# Designing a minibinder against a Hymenobacter SpoIIAA-like protein

The target is a SpoIIAA-like protein from Hymenobacter.

Target sequence: MTGPSFLLSNQARHVYCAAQHEPENGWIRLTWSGFVINDDGVQGASSYLRLLQGTPCSRLLNDNSRVTGPWFDSIDWLEHVWAPQVVALGLRYVAHVLPANDFPSVLPPADTFAGLFELQIFTTVAEAEQWLRSRGAAHSAEQVA

Starting binder: SKVRRLTRRQLREFLRSLKEEAEGIYIIFIYPVKVDGRDYIDVIVDEENGDPEVVALVKRLLEELLA

Co-folded model of the target and the binder:
Amino acid sequence: MTGPSFLLSNQARHVYCAAQHEPENGWIRLTWSGFVINDDGVQGASSYLRLLQGTPCSRLLNDNSRVTGPWFDSIDWLEHVWAPQVVALGLRYVAHVLPANDFPSVLPPADTFAGLFELQIFTTVAEAEQWLRSRGAAHSAEQVA
Amino acid sequence: SKVRRLTRRQLREFLRSLKEEAEGIYIIFIYPVKVDGRDYIDVIVDEENGDPEVVALVKRLLEELLA
């Protein structure tokens, strides 16, 4: 049995954001696809927070490889509202995968989340997964407890 | 939000029905659970952040599976 998950749709019968806790890997995979506007991004990040409340996990694989645009630009909200809450719930490592095409990505400045969680940016899912495995144990979240 | 408990077969059918019928904004949470040694899936439909008519359709699809 895999872990908890969620699905978020938009008006085009498209699941634009999905999450899957993968207990065998010790991370939550958050997958974005297609056309993602700012309100969608806020809803997806908020749904991840809700999932994390019931599913402690220190690692997030934030996969944007299938995003076609435009991108989420609520960096102030992420830094000041979202990040403190997910850190309080145990998030420590975020691997962010850029869109696969050459679509320009809106990313926070490198030190935006300094002191909150560790963020690394990758061009492929495989590299992101390798990095997450290297961040402590590749087991379920909160094994240090 | 009311929790609906599905078998794995029912979840697959529910997701198929969503793809075929639900046009608009919905959010569902999916929690595997074990009850008396048997595997089930608890589904919660977010009633606050989706399109009300789509949420109603999604809830009706769940009730039809469980009928």
């Amino acid at each position: 049995m895999t872990g908890p998950s969620f699905l978020l749709s938009n008006q085009a019968r498209h699941v634009y954001c999905a999450a899957q806790h993968e207990p065998e890997n010790g991370w939550i995979r958050l997958t974005w696809s297609g056309f993602v506007i700012n309100d969608d991004g806020v809803q997806g990040a908020s749904s991840y927070l809700r999932l994390l409340q019931g599913t402690p996990c220190s690692r997030l694989l934030n996969d944007n490889s299938r995003v076609t645009g435009p991108w989420f630009d609520s960096i102030d909200w992420l830094e000041h509202v979202w990040a403190p809450q997910v850190v309080a719930l145990g998030l420590r490592y975020v691997a962010h995968v850029l869109p696969a095409n050459d679509f320009p990505s809106v990313l926070p400045p490198a030190d935006t989340f300094a002191g909150l969680f560790e963020l690394q940016i990758f061009t492929t899912v495989a590299e992101a997964e390798q990095w997450l495995r290297s961040r402590g144990a590749a087991h379920s979240a909160e094994q240090v407890a | 939000s009311k929790v609906r408990r599905l078998t794995r077969r029912q979840l697959r059918e529910f997701l198929r029905s969503l793809k075929e019928e639900a046009e608009g904004i919905y959010i569902i949470f999916i929690y595997p659970v074990k009850v008396d040694g048997r595997d089930y899936i608890d589904v919660i439909v977010d009633e606050e952040n989706g399109d009300p008519e789509v949420v109603a359709l999604v809830k009706r699809l769940l009730e039809e599976l469980l009928a």

All structures and outcomes here are computed predictions, and none has been checked by experiment.

## Around the target's arginines

Against the starting design, I25V with I44E is predicted to make a better binder. On the binder's third strand, I44 only grazes target R50, whereas E44 forms a salt bridge with it. Loop residue 25 stays loosely against target S9, N10 and Q11, and binder D51 gains a hydrogen bond to Q11. The charge pair is the likeliest explanation, though neither mutation is tried alone. This mutant becomes the working design.

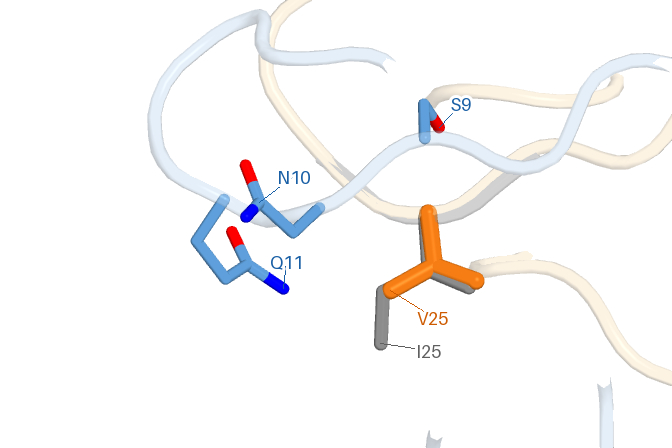
I25V beside target S9, N10 and Q11, with the old side chain gray, the new one orange and target residues blue. These views use one predicted model apiece and draw its polar contacts as dashes; the text counts only contacts that most of the models share.

F29I hurts predicted binding badly. F29, on the binder's second strand, lies against target F6 and the helix residues S47 and R50, and with isoleucine there the model cannot place the binder reliably. A short, branched side chain probably cannot span that surface as a flat ring does.

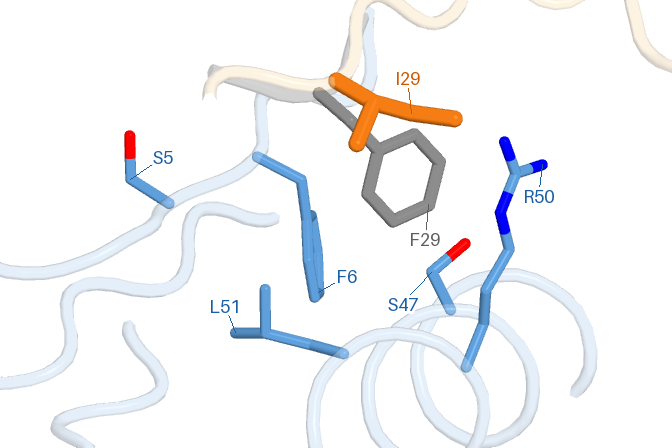
F29I overlaid on the working design's pose, with target S5, F6, S47, R50 and L51.

E23Y is expected to weaken binding. In the loop before the second strand, E23 rests against target R13 and forms a salt bridge with it. Tyrosine keeps the contact but has no charge to pair, and binder Y26 also loses a backbone hydrogen bond to target S9. Either loss could contribute.

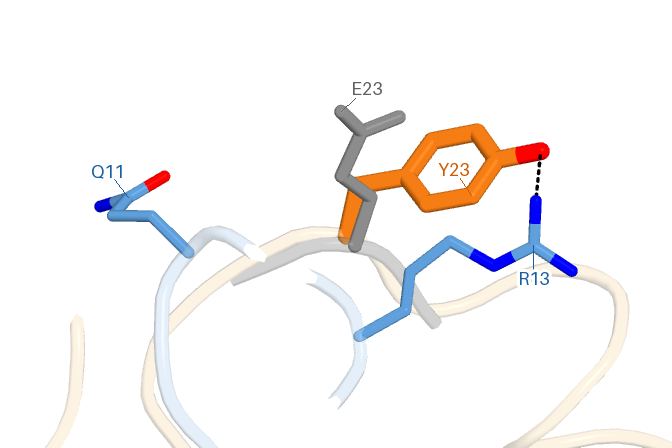
E23Y with target Q11 and R13.

Predicted affinity declines with E44Y. The salt bridge to target R50 gives way to a glancing contact, and a new contact between binder F29 and target L51 does not make up for it. This supports the idea that charge matters more than bulk at 44, so the glutamate stays.

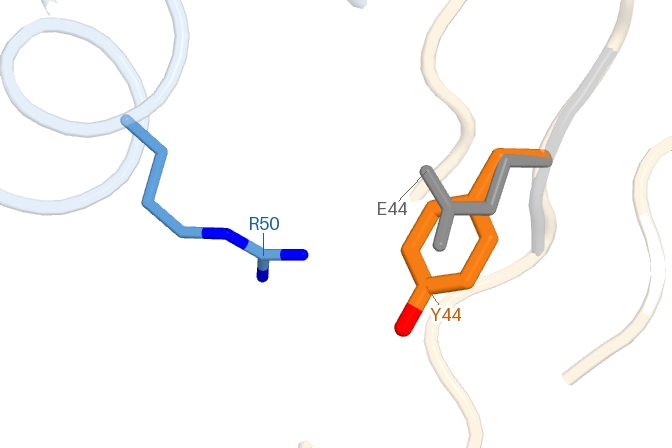
E44Y next to target R50.

## Along the paired strands

Carrying F29W and Y31H, the binder is predicted to bind far worse than the working design. W29 keeps the contacts with target F6, S47 and R50 and adds L51, while H31 sits against target P4 as the tyrosine did. These contacts don't explain the drop, and we can't tell which mutation causes it.

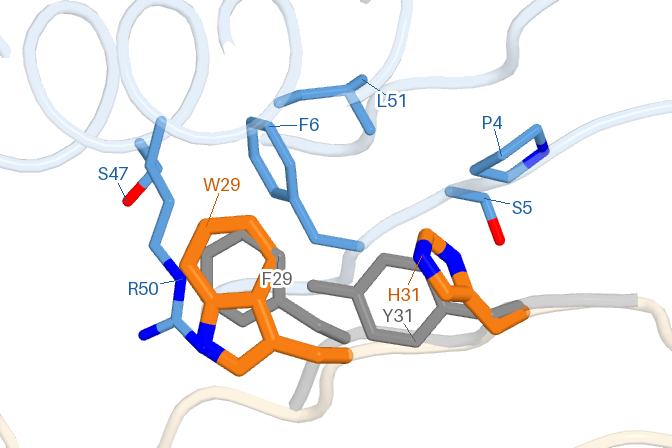
F29W and Y31H with target P4, S5, F6, S47, R50 and L51.

I30D with N49S is predicted to leave a much poorer binder, with no dependable docked structure. In the working design, I30 pairs its backbone with target S5 and lays its side chain against L7, while loop residue N49 touches target Q43. Aspartate is a poor strand former and puts a charge beside a leucine, which makes it the likelier culprit, although N49S may contribute.

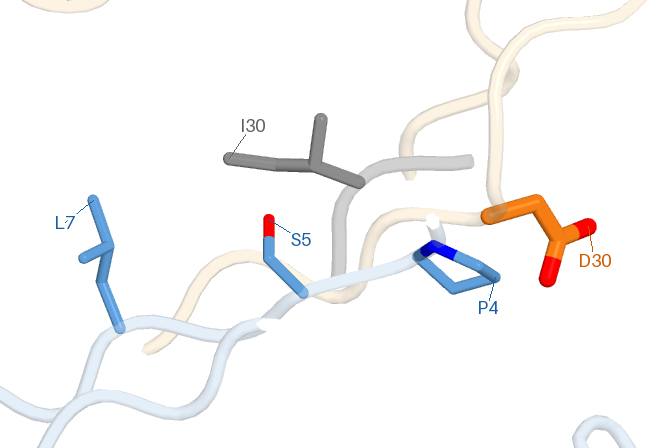
I30D overlaid on the working design's pose, with target P4, S5 and L7.

I30Y alone also does heavy damage to computed binding. Tyrosine keeps both the backbone pairing with target S5 and the contact with L7, but binder I28 comes away from L7 and binder D51 loses its hydrogen bond to target Q11. My reading is that the large ring unsettles the fit of its neighbors.

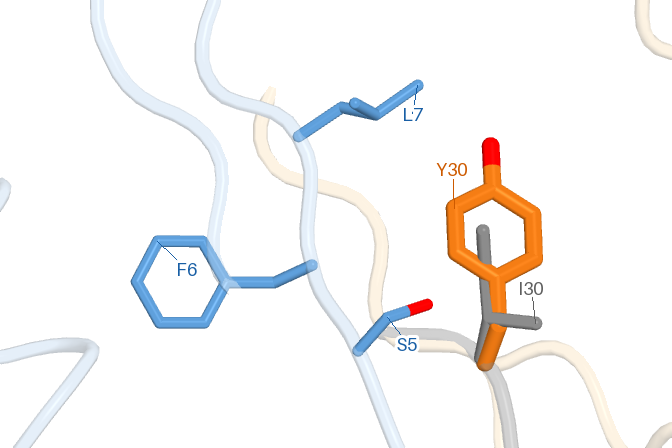
I30Y with target S5, F6 and L7.

Y26W is predicted to strengthen binding. Y26, at the start of the second strand, touches target S9 and hydrogen-bonds to it through the backbone. Tryptophan keeps all that, adds a hydrogen bond to S9, and reaches target L7 and V15. The broader ring probably helps by covering these nonpolar side chains, and W26 joins the working design.

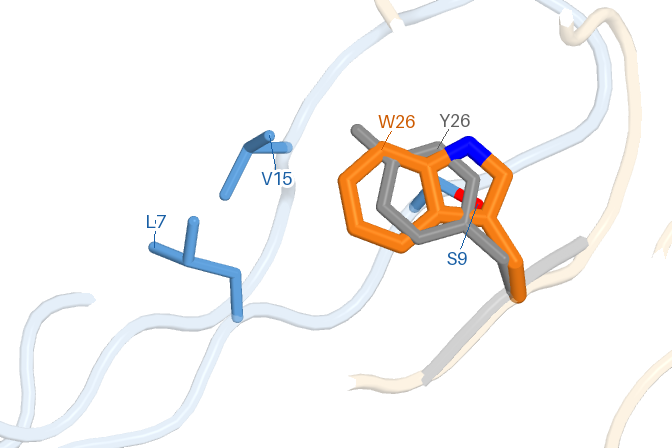
Y26W with target L7, S9 and V15.

Modelled affinity falls steeply with E23H, I30G and E44K, and the binder's position becomes uncertain. The mutations remove the acids that pair with target R13 and R50, put a positive charge near R50, and place flexible glycine in the strand opposite target S5. Any of these could hurt, so the blame can't be divided.

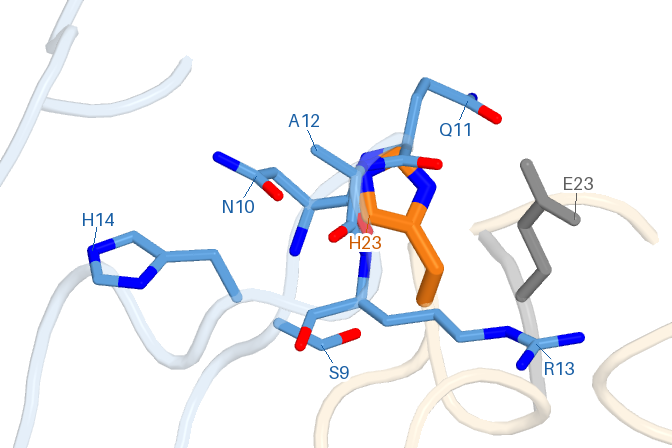
E23H overlaid on the working design's pose, with target S9, N10, Q11, A12, R13 and H14.

With W26L, I27Y and N49Y, the binder is expected to bind far worse, and again no trustworthy complex emerges. Leucine gives up the ring that covers target L7, S9 and V15. The tyrosines add bulk where I27 meets target L8 and Q43 and where N49 meets Q43. Lost coverage and crowding are both plausible causes.

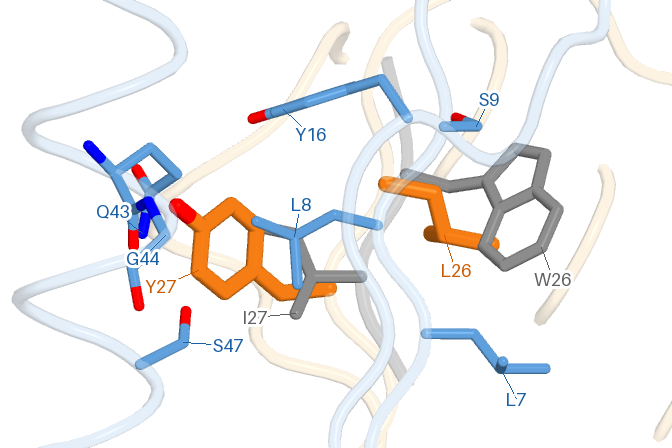
I27Y and W26L overlaid on the working design's pose, with target L7, L8, S9, Y16, Q43, G44 and S47.

Compared with the working design, I27T makes a poorer binder in the model. Threonine still touches target L8 but no longer Q43, and closer contact of binder V25 with target N10 and Q11 does not compensate. Threonine suits a strand well, so the cost probably comes from having a smaller, more polar side chain against L8.

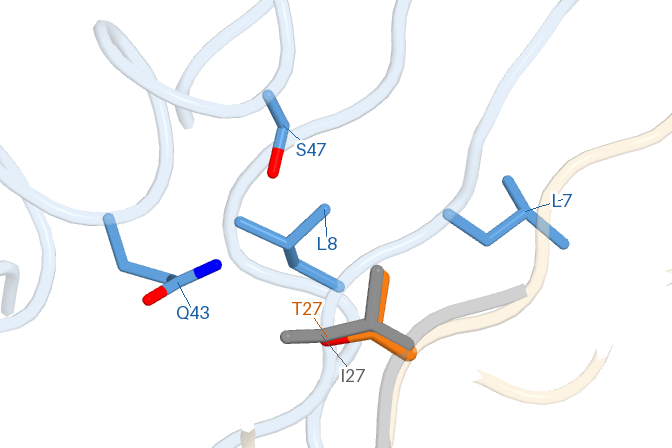
I27T with target L7, L8, Q43 and S47.

## The first helix and the binding strand

K19R neither helps nor hurts predicted binding to any clear degree. Residue 19 is on the binder's first helix, where lysine and arginine alike only brush target R13. The swap keeps the charge and builds nothing new, so the working design retains K19.

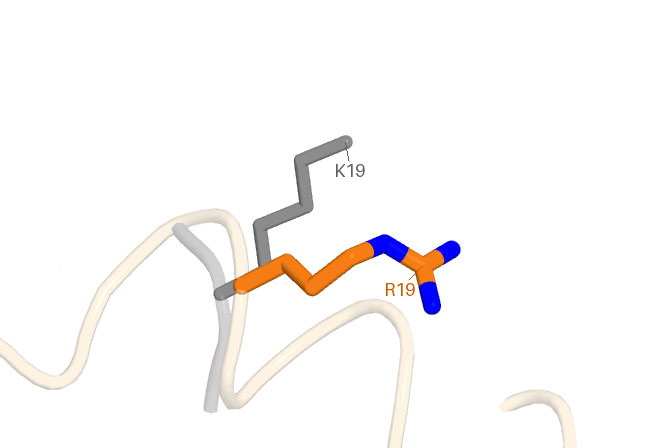
K19R, with no target residue close enough to be drawn.

Together, E20R, E23K and I27L leave computed binding about where it is. Helix residue 20 loses its backbone hydrogen bond to target R13, and K23 abandons R13 for a faint contact with Q11. L27 keeps target L8 and trades Q43 for F6 and S47. Elsewhere, binder F29 reaches target L51, binder N49 gains a backbone hydrogen bond to target Q43, and binder D51 lets go of target Q11.

Gains may be offsetting losses, but the salt bridge at 23 is evidently dispensable in this combination. None of these mutations is kept.

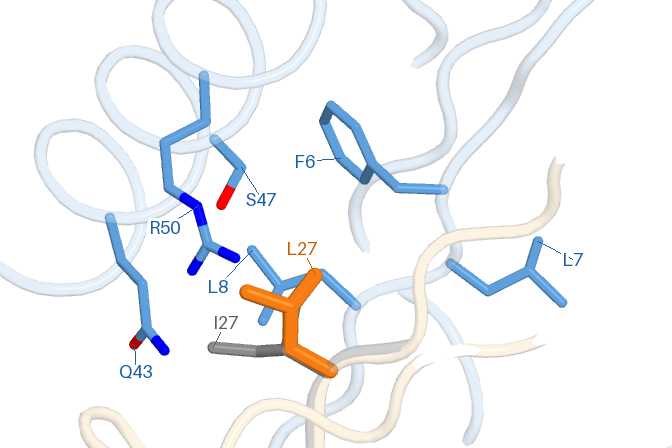
I27L with target F6, L7, L8, Q43, S47 and R50.

Predicted affinity drops sharply with I30G and P32L, and the model finds no convincing placement. Glycine removes the side chain beside target L7 and probably loosens the backbone pairing with S5. Leucine replaces the rigid proline that sits against target G3 and P4. Both change the same end of the strand, and their effects can't be separated.

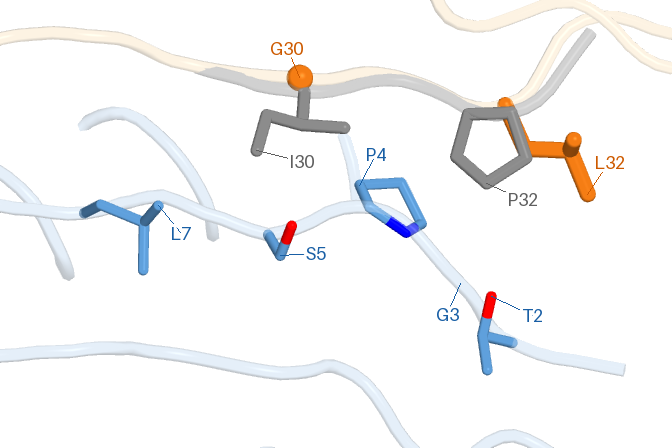
P32L and I30G overlaid on the working design's pose, with target T2, G3, P4, S5 and L7.

Carrying K19D, I41Y and L57F, the binder is predicted to bind better. Where K19 hardly reaches target R13, D19 makes a backbone hydrogen bond to it, and a negative charge should suit an arginine's surroundings. Residues 41, on the third strand, and 57, on the second helix, have no lasting target contact before or after, though they might act through the binder's fold.

Binder V25 also settles against target Q11, while binder I30 loses its contact with target L7. No single mutation can take the credit, and all three enter the working design.

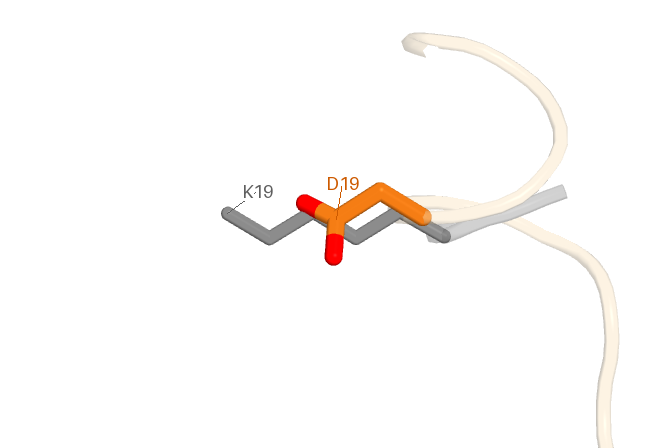
K19D, with no target residue near enough to be drawn.

## The ends of the binding strand

V25N with D39V leaves the binder essentially unchanged in predicted strength. N25 sits more loosely than valine against target N10 and Q11, and third-strand residue 39 touches target M1 either way. Binder W26 loses some hydrogen bonding to target S9, though its strand pairing survives, and binder D51 loses its bond to target Q11. These bonds appear to matter little here. The working design stays as it is.

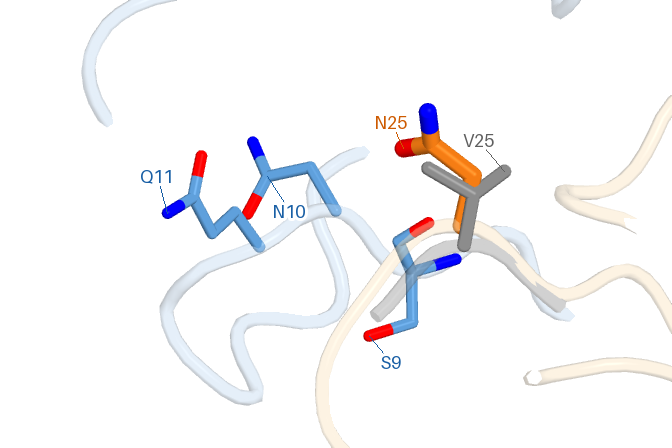
V25N with target S9, N10 and Q11.

D19K, V25I and W26F together hurt modelled binding severely. K19 gives up the backbone hydrogen bond to target R13, and I25 keeps target N10 but not Q11. F26 still pairs with target S9, but loses L7, V15 and the extra hydrogen bond that tryptophan makes to S9. That fits the benefit seen with Y26W, although the two reversions may share the blame.

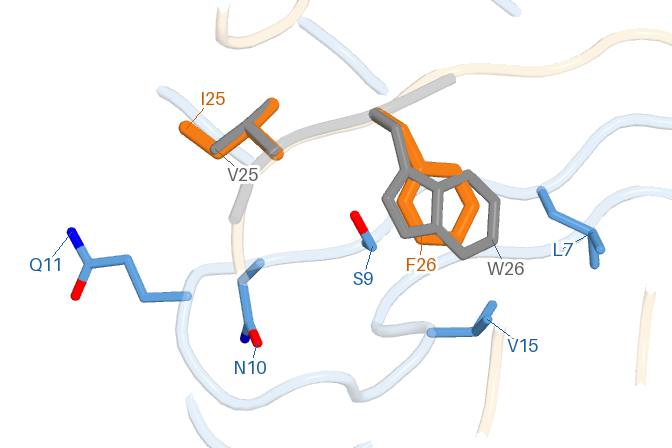
W26F and V25I with target L7, S9, N10, Q11 and V15.

L15M with N49E is predicted to weaken binding. On the binder's first helix, M15 makes fuller contact with target L7 than leucine does, and E49 touches target Q43 just as asparagine does. Nothing in those contacts accounts for the decline.

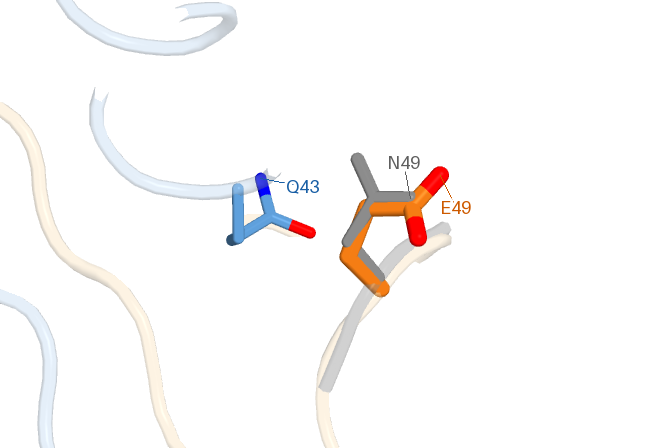
N49E beside target Q43.

Computed affinity suffers a large decline with P32A. At the end of the second strand, proline nestles against target M1, G3 and P4, whereas alanine only skims M1 and T2. The proline ring probably supplies both a contact surface and a fixed backbone shape for the target's N-terminus to rest on, so P32 stays.

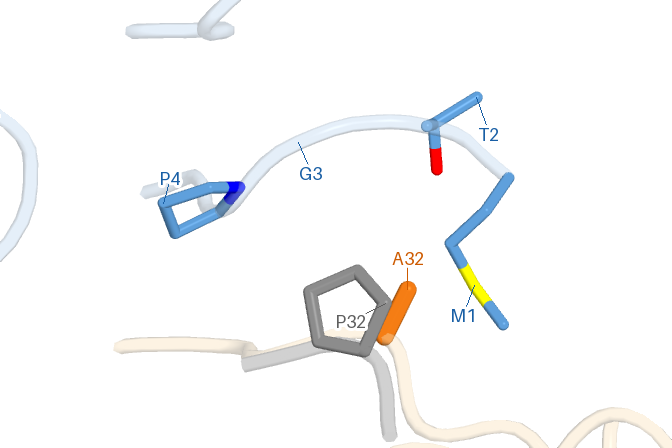
P32A with target M1, T2, G3 and P4.

## What this target wants from a binder

The best design carries K19D, I25V, Y26W, I41Y, I44E and L57F. It is predicted to bind far better than the starting design, with a confidently modelled interface.

Final binder: SKVRRLTRRQLREFLRSLDEEAEGVWIIFIYPVKVDGRDYYDVEVDEENGDPEVVAFVKRLLEELLA

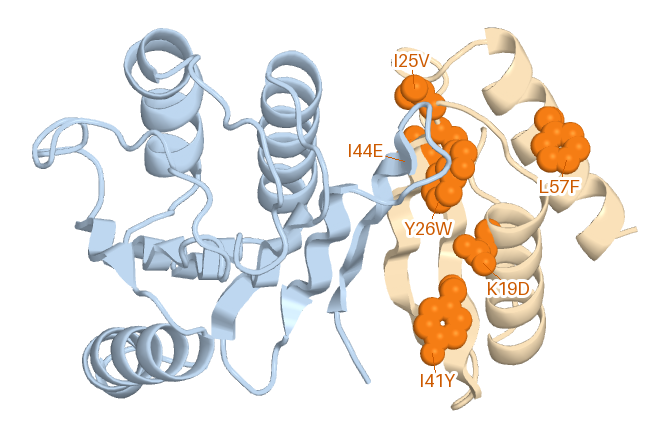
The final complex, with the target pale blue, the binder pale orange and side chains that differ from the start shown as orange spheres.

The predictions favor a binder strand that pairs with the target's N-terminal strand, with the backbones of binder residues 26, 28 and 30 bonded to target S9, L7 and S5. Along it, they prefer tryptophan at 26 to cover target L7 and V15, and isoleucine, or possibly leucine, at 27 against target L8. They also favor phenylalanine at 29 against target F6 and the nearby helix, isoleucine at 30, and proline at 32 against the target's first residues. Binder I28 and Y31 touch target L7 and P4, but neither is varied alone.

Around the strand, the predictions lean toward acidic side chains near the target's arginines. Binder E44 and D46 both form salt bridges with target R50, and E44 has direct support from a single mutation. The case near target R13 is softer: D19 arrives with other mutations, and E23 touches R13 in the final model without a salt bridge.

The clearest things to avoid are isoleucine at 29, tyrosine at 30 and alanine at 32, followed by threonine at 27 and tyrosine at 23 or 44. Glycine or aspartate at 30 and side chains smaller than tryptophan in place of W26 also look risky, though that evidence comes mostly from combined mutations. Extra contact alone is a poor guide, since several mutants touch more of the target at one spot and are still predicted to bind worse.